Tuning an antibody Fv against a single domain-containing protein

The starting design was an antibody Fv that sat across the strands and loops of its target, a single domain-containing protein from the obscura group. All three heavy-chain CDR loops touched the target, as did the region around CDR-L2. The structures and binding effects described here all came from a prediction model, not from laboratory tests.

Target sequence: MGFTPETEVSLNNYAHTAYPGRCVLDMEPSLVTLELGQGINLPNIPCVVLYCIGDGYGALHKCDHSKPPQSCRYGDFQKLDAAFPDCCQRKIICD

Starting design: VH: EVQLVESGGGLVQPGGSLRLSCAASGFDIYFLGISWVRQAPGKGLEWVASIHPALRTIDYADSVKGRFTISADTSKNTAYLQMNSLRAEDTAVYYCARLLMPFHLLDLWGQGTLVTVSS VL: DIQMTQSPSSLSASVGDRVTITCRASQDIGKSLAWYQQKPGKAPKLLIYSASTLQSGVPSRFSGSGSGTDFTLTISSLQPEDFATYYCQQTLSVPITFGQGTKVEIK

This is the structural model for those sequences.
């Protein structure tokens, strides 16, 4: 039986002067640009999603693994290939 | 293709109920919210309600609070507006629009669905 | 609640004219302002956000300026397809509020 942690969203600046109004990610060897309202799953970090929301700002969606149930801890990811937020699901290990 | 399509509008008597749907394609409504905005015939734009699944927020205009309920089914990528206790002044074209938070920006709109509340 | 007041309510203009529409907020909203264009029978379309940032695909003849409480939408050389109603919206907070609209008509 899995437990789905809370999620968190942070506002980050992905602006680049060469691409006004877009979000730009440097994913060597190439740049990825996002228009307003476009999103991407980050290729190097599982279960992290970015959406471009205006003026180069992006909403970065992540699993919040800092708050397991009281007296418990998180075990393995259980649905890593599922769509966010279901990919955040963890096994819980309780005393 | 990125789009929003409203449905469920029609003619209803005062005190009646209607449920509007807003089907999204080309993006996941879990990450980008949905607002309902209405426009009475010959009048301006009036915000009605917003939902943002990832942020777990729901907001209503005072004029509809207690009568209207906004919801989303993310597995169907669809938002809904349940309208109860309808009044003549609720007569309008109802648009759904994509909501970009925290900027409350409505960057993509559907074509609208007409709701007429009349005896 | 933040009230938005547009002026004028309507104007008549000819193709090629410079058109200016103003929007005033009842309190300081910084640059949290958007402009929309609506043609008859159509949904509104986002033109400008953050007071002055052009949405992708919007012609460069459209520009926005202002901050705080006073904002301006300018069309530098009016085209036949620009005859429409224009709305401002504050983007700072709920309740989301719009100006009453400015109708731009053929002279």
């Amino acid at each position: 039986m899995g437990f789905t942690p809370e999620t968190e969203v942070s506002l980050n600046n992905y602006a680049h002067t060469a691409y006004p109004g877009r979000c730009v990610l440097d994913m060597e060897p190439s740049l990825v640009t996002l228009e307003l309202g476009q999103g991407i799953n980050l290729p190097n970090i599982p279960c992290v999603v970015l959406y471009c929301i205006g003026d180069g700002y992006g909403a970065l969606h992540k699993c919040d693994h800092s708050k397991p149930p009281q007296s418990c801890r998180y075990g393995d990811f259980q649905k890593l290939d599922a769509a966010f937020p279901d990919c955040c699901q963890r096994k819980i290990i309780c005393d | 293709e990125v789009q929003l399509v409203e449905s469920g509008g029609g003619l209803v008597q005062p005190g009646g109920s209607l449920r509007l749907s807003c089907a999204a394609s080309g993006f996941d409504i879990y990450f980008l919210g949905i607002s309902w905005v209405r426009q009475a015939p010959g009048k301006g734009l009036e915000w009605v309600a917003s939902i943002h699944p990832a942020l777990r927020t729901i907001d209503y205009a005072d004029s509809v609070k207690g009568r209207f309920t906004i919801s989303a089914d993310t597995s169907k990528n669809t938002a809904y507006l349940q309208m109860n206790s309808l009044r003549a002044e609720d007569t309008a074209v109802y648009y759904c629009a994509r909501l970009l938070m925290p900027f409350h920006l409505l960057d993509l709109w559907g074509q609208g669905t007409l709701v007429t509340v009349s005896s | 609640d933040i009230q938005m007041t547009q002026s004028p309510s309507s104007l008549s203009a000819s193709v090629g004219d410079r058109v200016t529409i103003t929007c005033r907020a009842s309190q300081d909203i910084g640059k949290s302002l958007a402009w929309y264009q609506q043609k008859p029978g159509k949904a509104p379309k986002l033109l400008i956000y953050s007071a002055s940032t052009l949405q992708s695909g919007v012609p460069s003849r459209f520009s926005g300026s202002g901050s705080g409480t006073d904002f301006t939408l300018t069309i530098s050389s009016l085209q036949p397809e620009d005859f429409a109603t224009y709305y401002c919206q504050q983007t700072l907070s709920v309740p989301i509020t719009f100006g009453q609209g400015t109708k731009v008509e053929i002279k």

Residues are numbered sequentially along each chain. Heavy-chain Y30 and F31 lay against target F84, CDR-H3 reached target L11, L36 and I53, and light-chain S50 and T53 hydrogen-bonded to target D55. Each trial mutated the current lead, initially this design, and was compared with it.

Trial 1, heavy-chain R56→N/P102→F, ranked lower. R56 had formed a salt bridge with target E6, which neutral asparagine cannot do, and P102 had rested on target L11. The mutant could not be placed reliably, so its contacts were unknown.

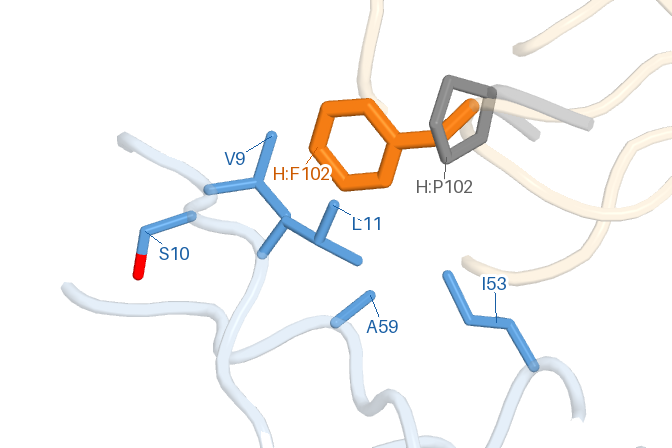
Heavy-chain P102→F near target V9, L11 and I53, with the old side chain gray, the new one orange and target residues blue. Throughout, dashed lines are the polar contacts of just the one model drawn; the discussion ignores those that don't recur across predictions.

Trial 2 paired heavy-chain Y30→I with light-chain T53→N, and predicted affinity decreased. Isoleucine still touched target P85 but lost F84, while asparagine preserved the hydrogen bond to target D55. Losing the contact between aromatic rings may have mattered, though contacts also shifted elsewhere.

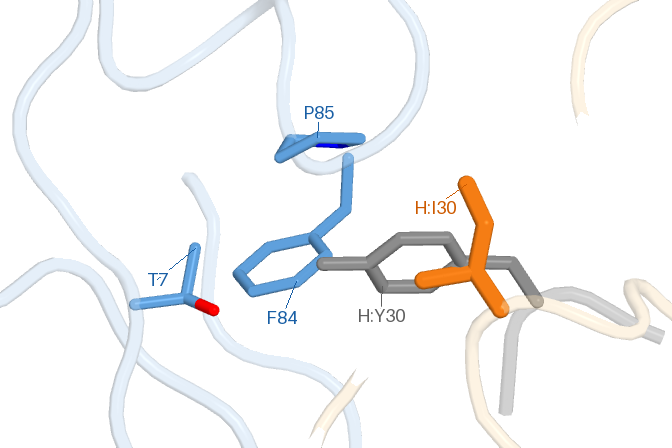
Heavy-chain Y30→I beside target T7, F84 and P85.

Trial 3, heavy-chain P102→M with light-chain Q55→I, was expected to reduce affinity. Methionine met target I53 and Y57, leaving target L11 to heavy-chain M101. Light-chain position 55 only grazed target L36 before and after. These contacts did not clearly explain the decline.

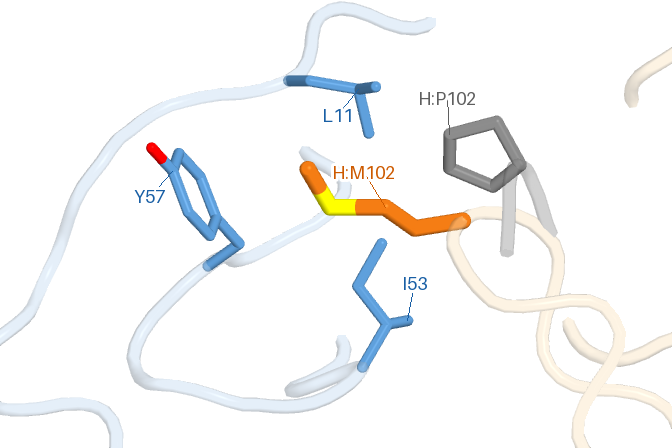
Heavy-chain P102→M among target L11, I53 and Y57.

In trial 4, heavy-chain Y30→H/F31→L, the modelled interaction got weaker. The original CDR-H1 rings had together covered target V49, Y51, H61, F84 and P85. No dependable structure emerged to show what their smaller replacements did.

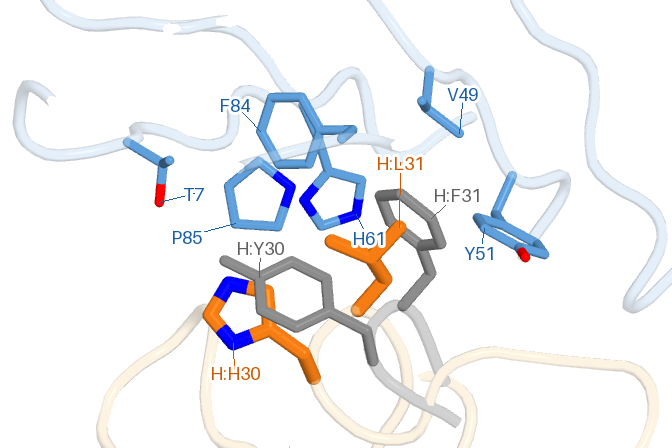
Heavy-chain Y30→H/F31→L with target V49, Y51, H61, F84 and P85.

Trial 5, heavy-chain F31→V/R56→Y, was expected to hurt binding. Valine touched target G37 and Y51 but no longer V49, H61 or F84, suggesting it was too short for that patch. Tyrosine traded the salt bridge to target E6 for a hydrogen bond to T7 and contact with V9 and H61. CDR-H3 also lost some packing.

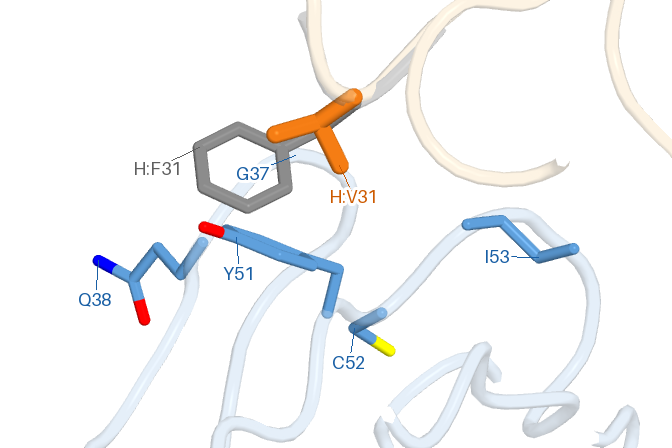
Heavy-chain F31→V near target G37, Y51 and I53, with the old binder laid onto the new pose.

With heavy-chain Y30→D/D107→N in trial 6, predicted affinity decreased sharply. Y30 had leaned on target F84 and P85, and D107 on target L36. The new binding geometry was uncertain, but placing a charge beside nonpolar rings could plausibly have been costly.

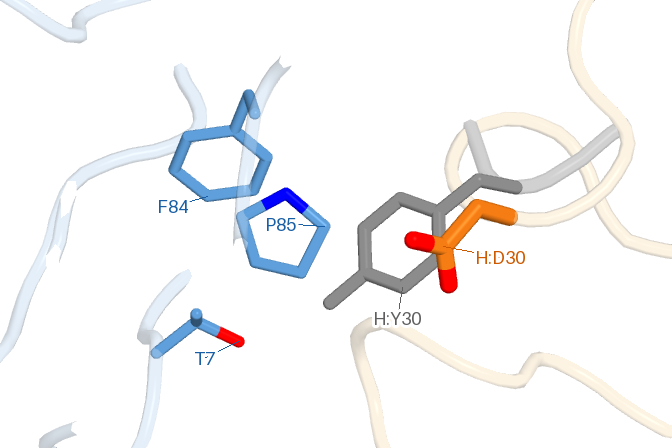
Heavy-chain Y30→D beside target T7, F84 and P85.

Trial 7, heavy-chain Y30→F/I58→T, ranked higher and became the current lead. Phenylalanine, which lacks tyrosine's hydroxyl, stayed against target F84 and P85 and may have suited that nonpolar surface better. Heavy-chain position 58 had no lasting target contact in either form, but an indirect contribution could not be excluded.

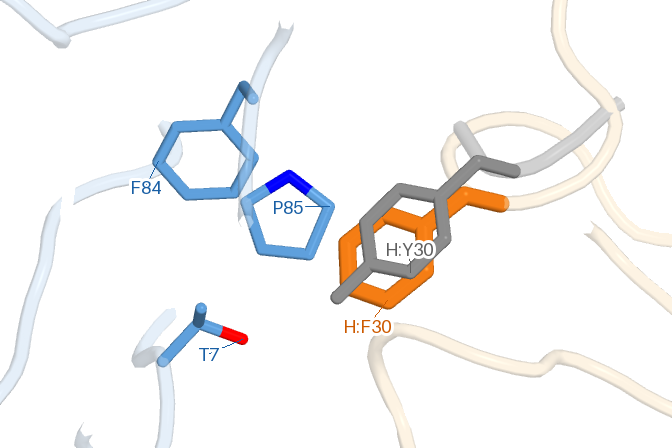
Heavy-chain Y30→F beside target T7, F84 and P85.

Trial 8, heavy-chain F31→L/T57→S, ranked far lower than the new lead. F31 had nestled among target V49, Y51, H61 and F84, whereas T57 had made no consistent contact. The predicted complex was too uncertain to explain why two modest mutations cost so much.

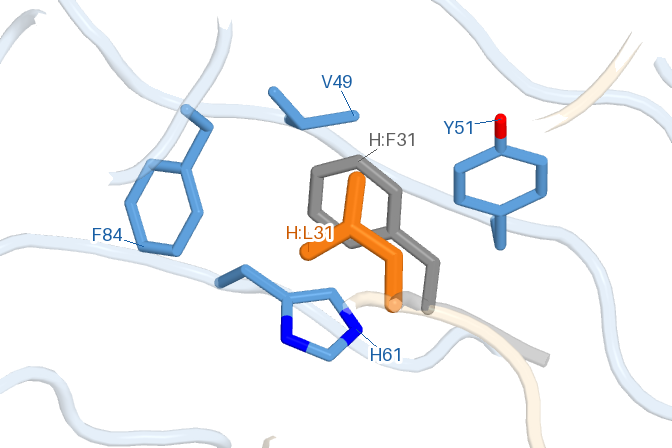
Heavy-chain F31→L among target V49, Y51, H61 and F84.

Trial 9 combined heavy-chain L105→V with light-chain S56→N, and the modelled interaction got much weaker. Asparagine retained serine's hydrogen bond to target E35, but the shorter valine lost leucine's hold on target L36. That missing hydrophobic contact seemed the likelier cause.

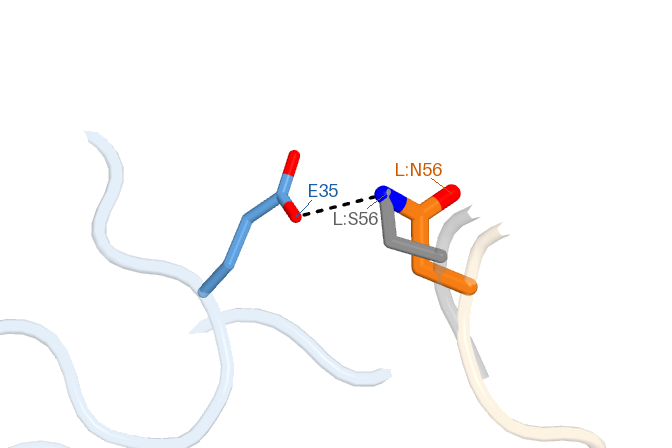
Light-chain S56→N next to target E35.

Trial 10, heavy-chain P102→E with light-chain S50→H, was expected to reduce affinity greatly. Glutamate remained against target L11, and histidine kept the hydrogen bond to target D55 while also pressing against it. Heavy-chain M101 gained contact with target V9. A charge beside leucine, or crowding by histidine, may have outweighed the added contact.

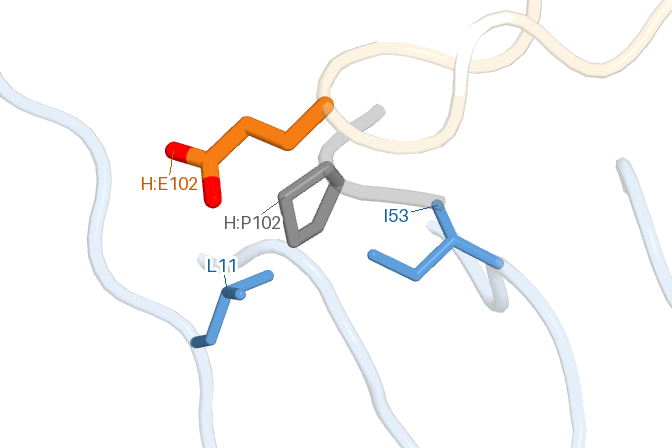
Heavy-chain P102→E near target L11 and I53.

In trial 11, heavy-chain F30→L/L32→I, predicted affinity decreased steeply. F30 had lain on target F84 and P85, and L32 on target G37 and Y51. Removing a ring and moving a branch nearer the backbone might have disturbed CDR-H1, but there was no trustworthy pose to check.

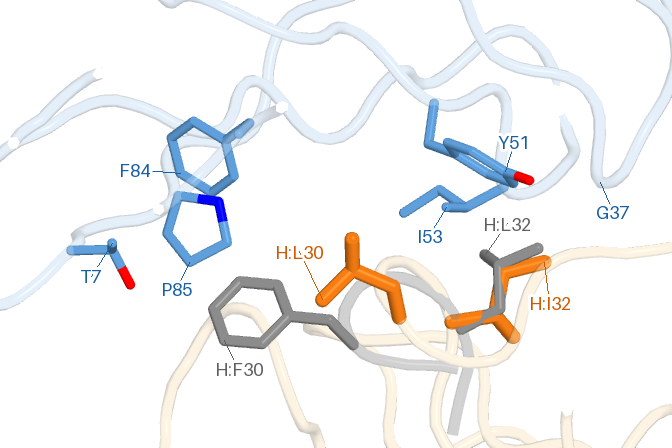
Heavy-chain F30→L/L32→I with target G37, Y51, F84 and P85.

Trial 12, heavy-chain F30→Y/F31→H, ranked lower. Both rings kept their predecessors' packing and added hydrogen bonds, tyrosine to target T7 and histidine to target H61. Polar groups must shed water to enter an interface, and these bonds may not have repaid that cost on a largely hydrophobic patch.

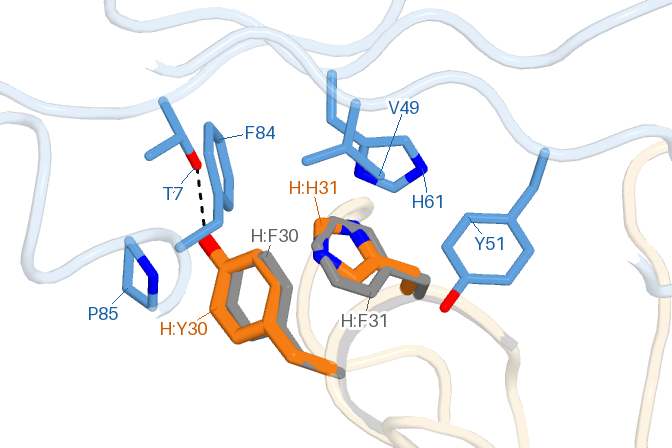
Heavy-chain F30→Y/F31→H with target T7, Y51, H61 and F84.

Trial 13, heavy-chain F30→H with light-chain Y49→Q, was expected to hurt binding badly. Histidine lost steady contact with target F84 and P85. The framework tyrosine had covered target L36 and G54 and hydrogen-bonded to the G21 backbone, whereas glutamine merely brushed the surface. Either loss could have contributed.

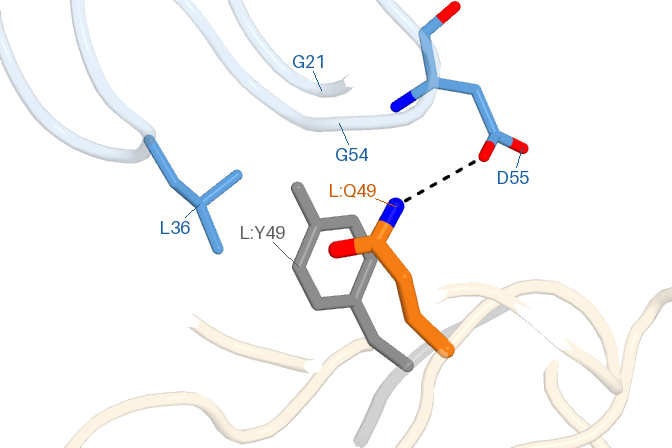
Light-chain Y49→Q near target G21, L36, G54 and D55.

Trial 14, heavy-chain D28→N/F31→L, was expected to enhance affinity, and both mutations were carried forward. Aspartate had only skimmed target Y51 and F84, while asparagine, whose amide can donate a hydrogen bond, formed one with the F84 backbone. Leucine kept contact with target V49, Y51, H61 and F84, though heavy-chain L32 lost target G37. Since F31→L had appeared in two lower-ranked pairs, the new bond was a plausible source of the gain, but it was never tested alone.

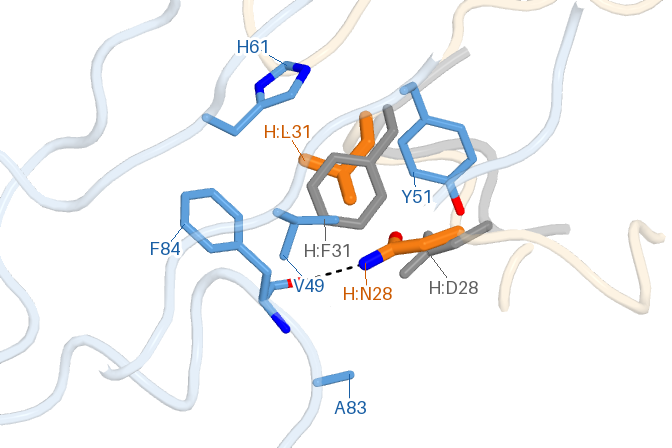
Heavy-chain D28→N/F31→L with target V49, Y51, H61, A83 and F84.

Trial 15 joined heavy-chain L55→Y with light-chain Q55→R, and the modelled interaction got stronger, making this the current lead. Both glancing contacts became firmer, with tyrosine settling on target V9 and arginine on target L36, although heavy-chain F103 lost target G54. The longer side chains may have filled gaps at the interface.

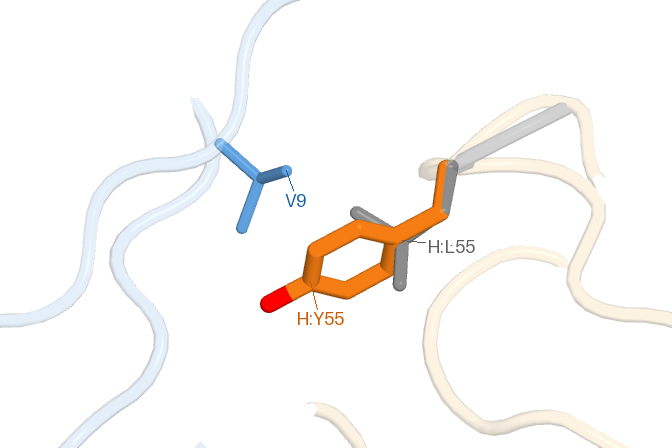
Heavy-chain L55→Y next to target V9.

Trial 16, heavy-chain Y55→F/P102→Y, ranked far lower. Phenylalanine stayed on target V9. The new tyrosine kept proline's contact with target L11, reached S10 and I53, and hydrogen-bonded to the V9 backbone. Meanwhile, heavy-chain R56 lost a hydrogen bond it had by then formed with the target T7 backbone. That loss, or the removal of proline's constraint on CDR-H3, may have outweighed the gains.

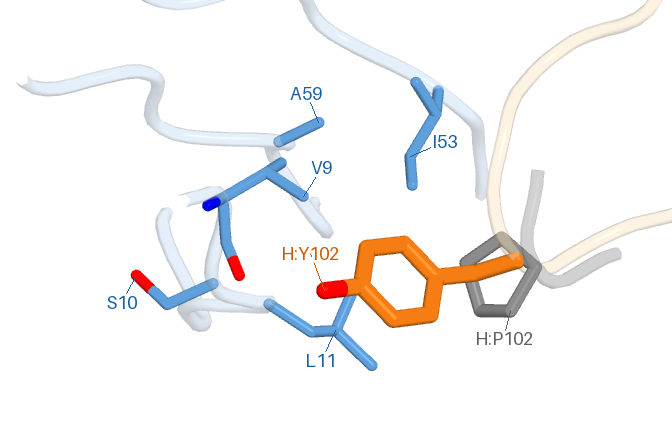
Heavy-chain P102→Y near target V9, S10, L11 and I53.

The best design overall came from trial 15. It carried heavy-chain D28→N/Y30→F/F31→L/L55→Y/I58→T and light-chain Q55→R, ranked far higher than the start, and had a confidently predicted interface.

Final design: VH: EVQLVESGGGLVQPGGSLRLSCAASGFNIFLLGISWVRQAPGKGLEWVASIHPAYRTTDYADSVKGRFTISADTSKNTAYLQMNSLRAEDTAVYYCARLLMPFHLLDLWGQGTLVTVSS VL: DIQMTQSPSSLSASVGDRVTITCRASQDIGKSLAWYQQKPGKAPKLLIYSASTLRSGVPSRFSGSGSGTDFTLTISSLQPEDFATYYCQQTLSVPITFGQGTKVEIK

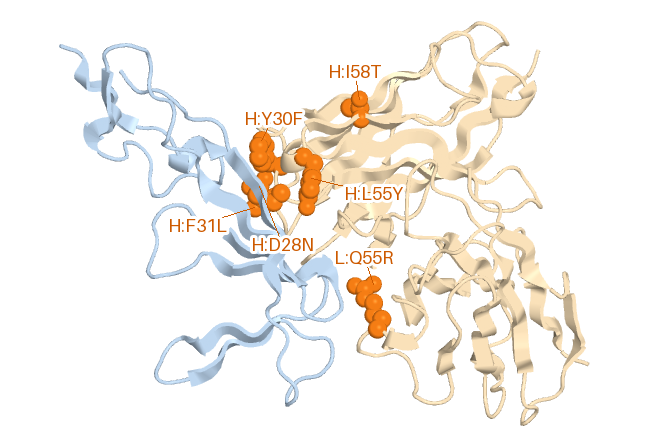
The whole final complex, with the target pale blue, the binder pale orange and side chains that differ from the start as orange spheres.

Against this target, the predictions favored hydrophobic packing supported by hydrogen bonds, though paired mutations left each position's role an inference. In the heavy chain, that meant phenylalanine at 30 against target F84 and P85, with asparagine at 28 bonding to the F84 backbone. The target patch of V49, Y51, H61 and F84 suited phenylalanine at heavy-chain 31, or leucine when N28 accompanied it. Heavy-chain Y55, P102 and F103 covered target V9, L11 and the I53 region, respectively.

Around target L36, the favored side chains had long reach, notably heavy-chain L100 and L105 and light-chain Y49 and R55. Small hydroxyl-bearing residues at light-chain 50, 53 and 56 met target D55 and E35. The predictions argued against pairs that put an aliphatic, charged or histidine residue at heavy-chain 30, put valine or histidine at heavy-chain 31, replaced heavy-chain P102, or shrank heavy-chain L105 or light-chain Y49. Added contacts alone did not ensure higher predicted affinity.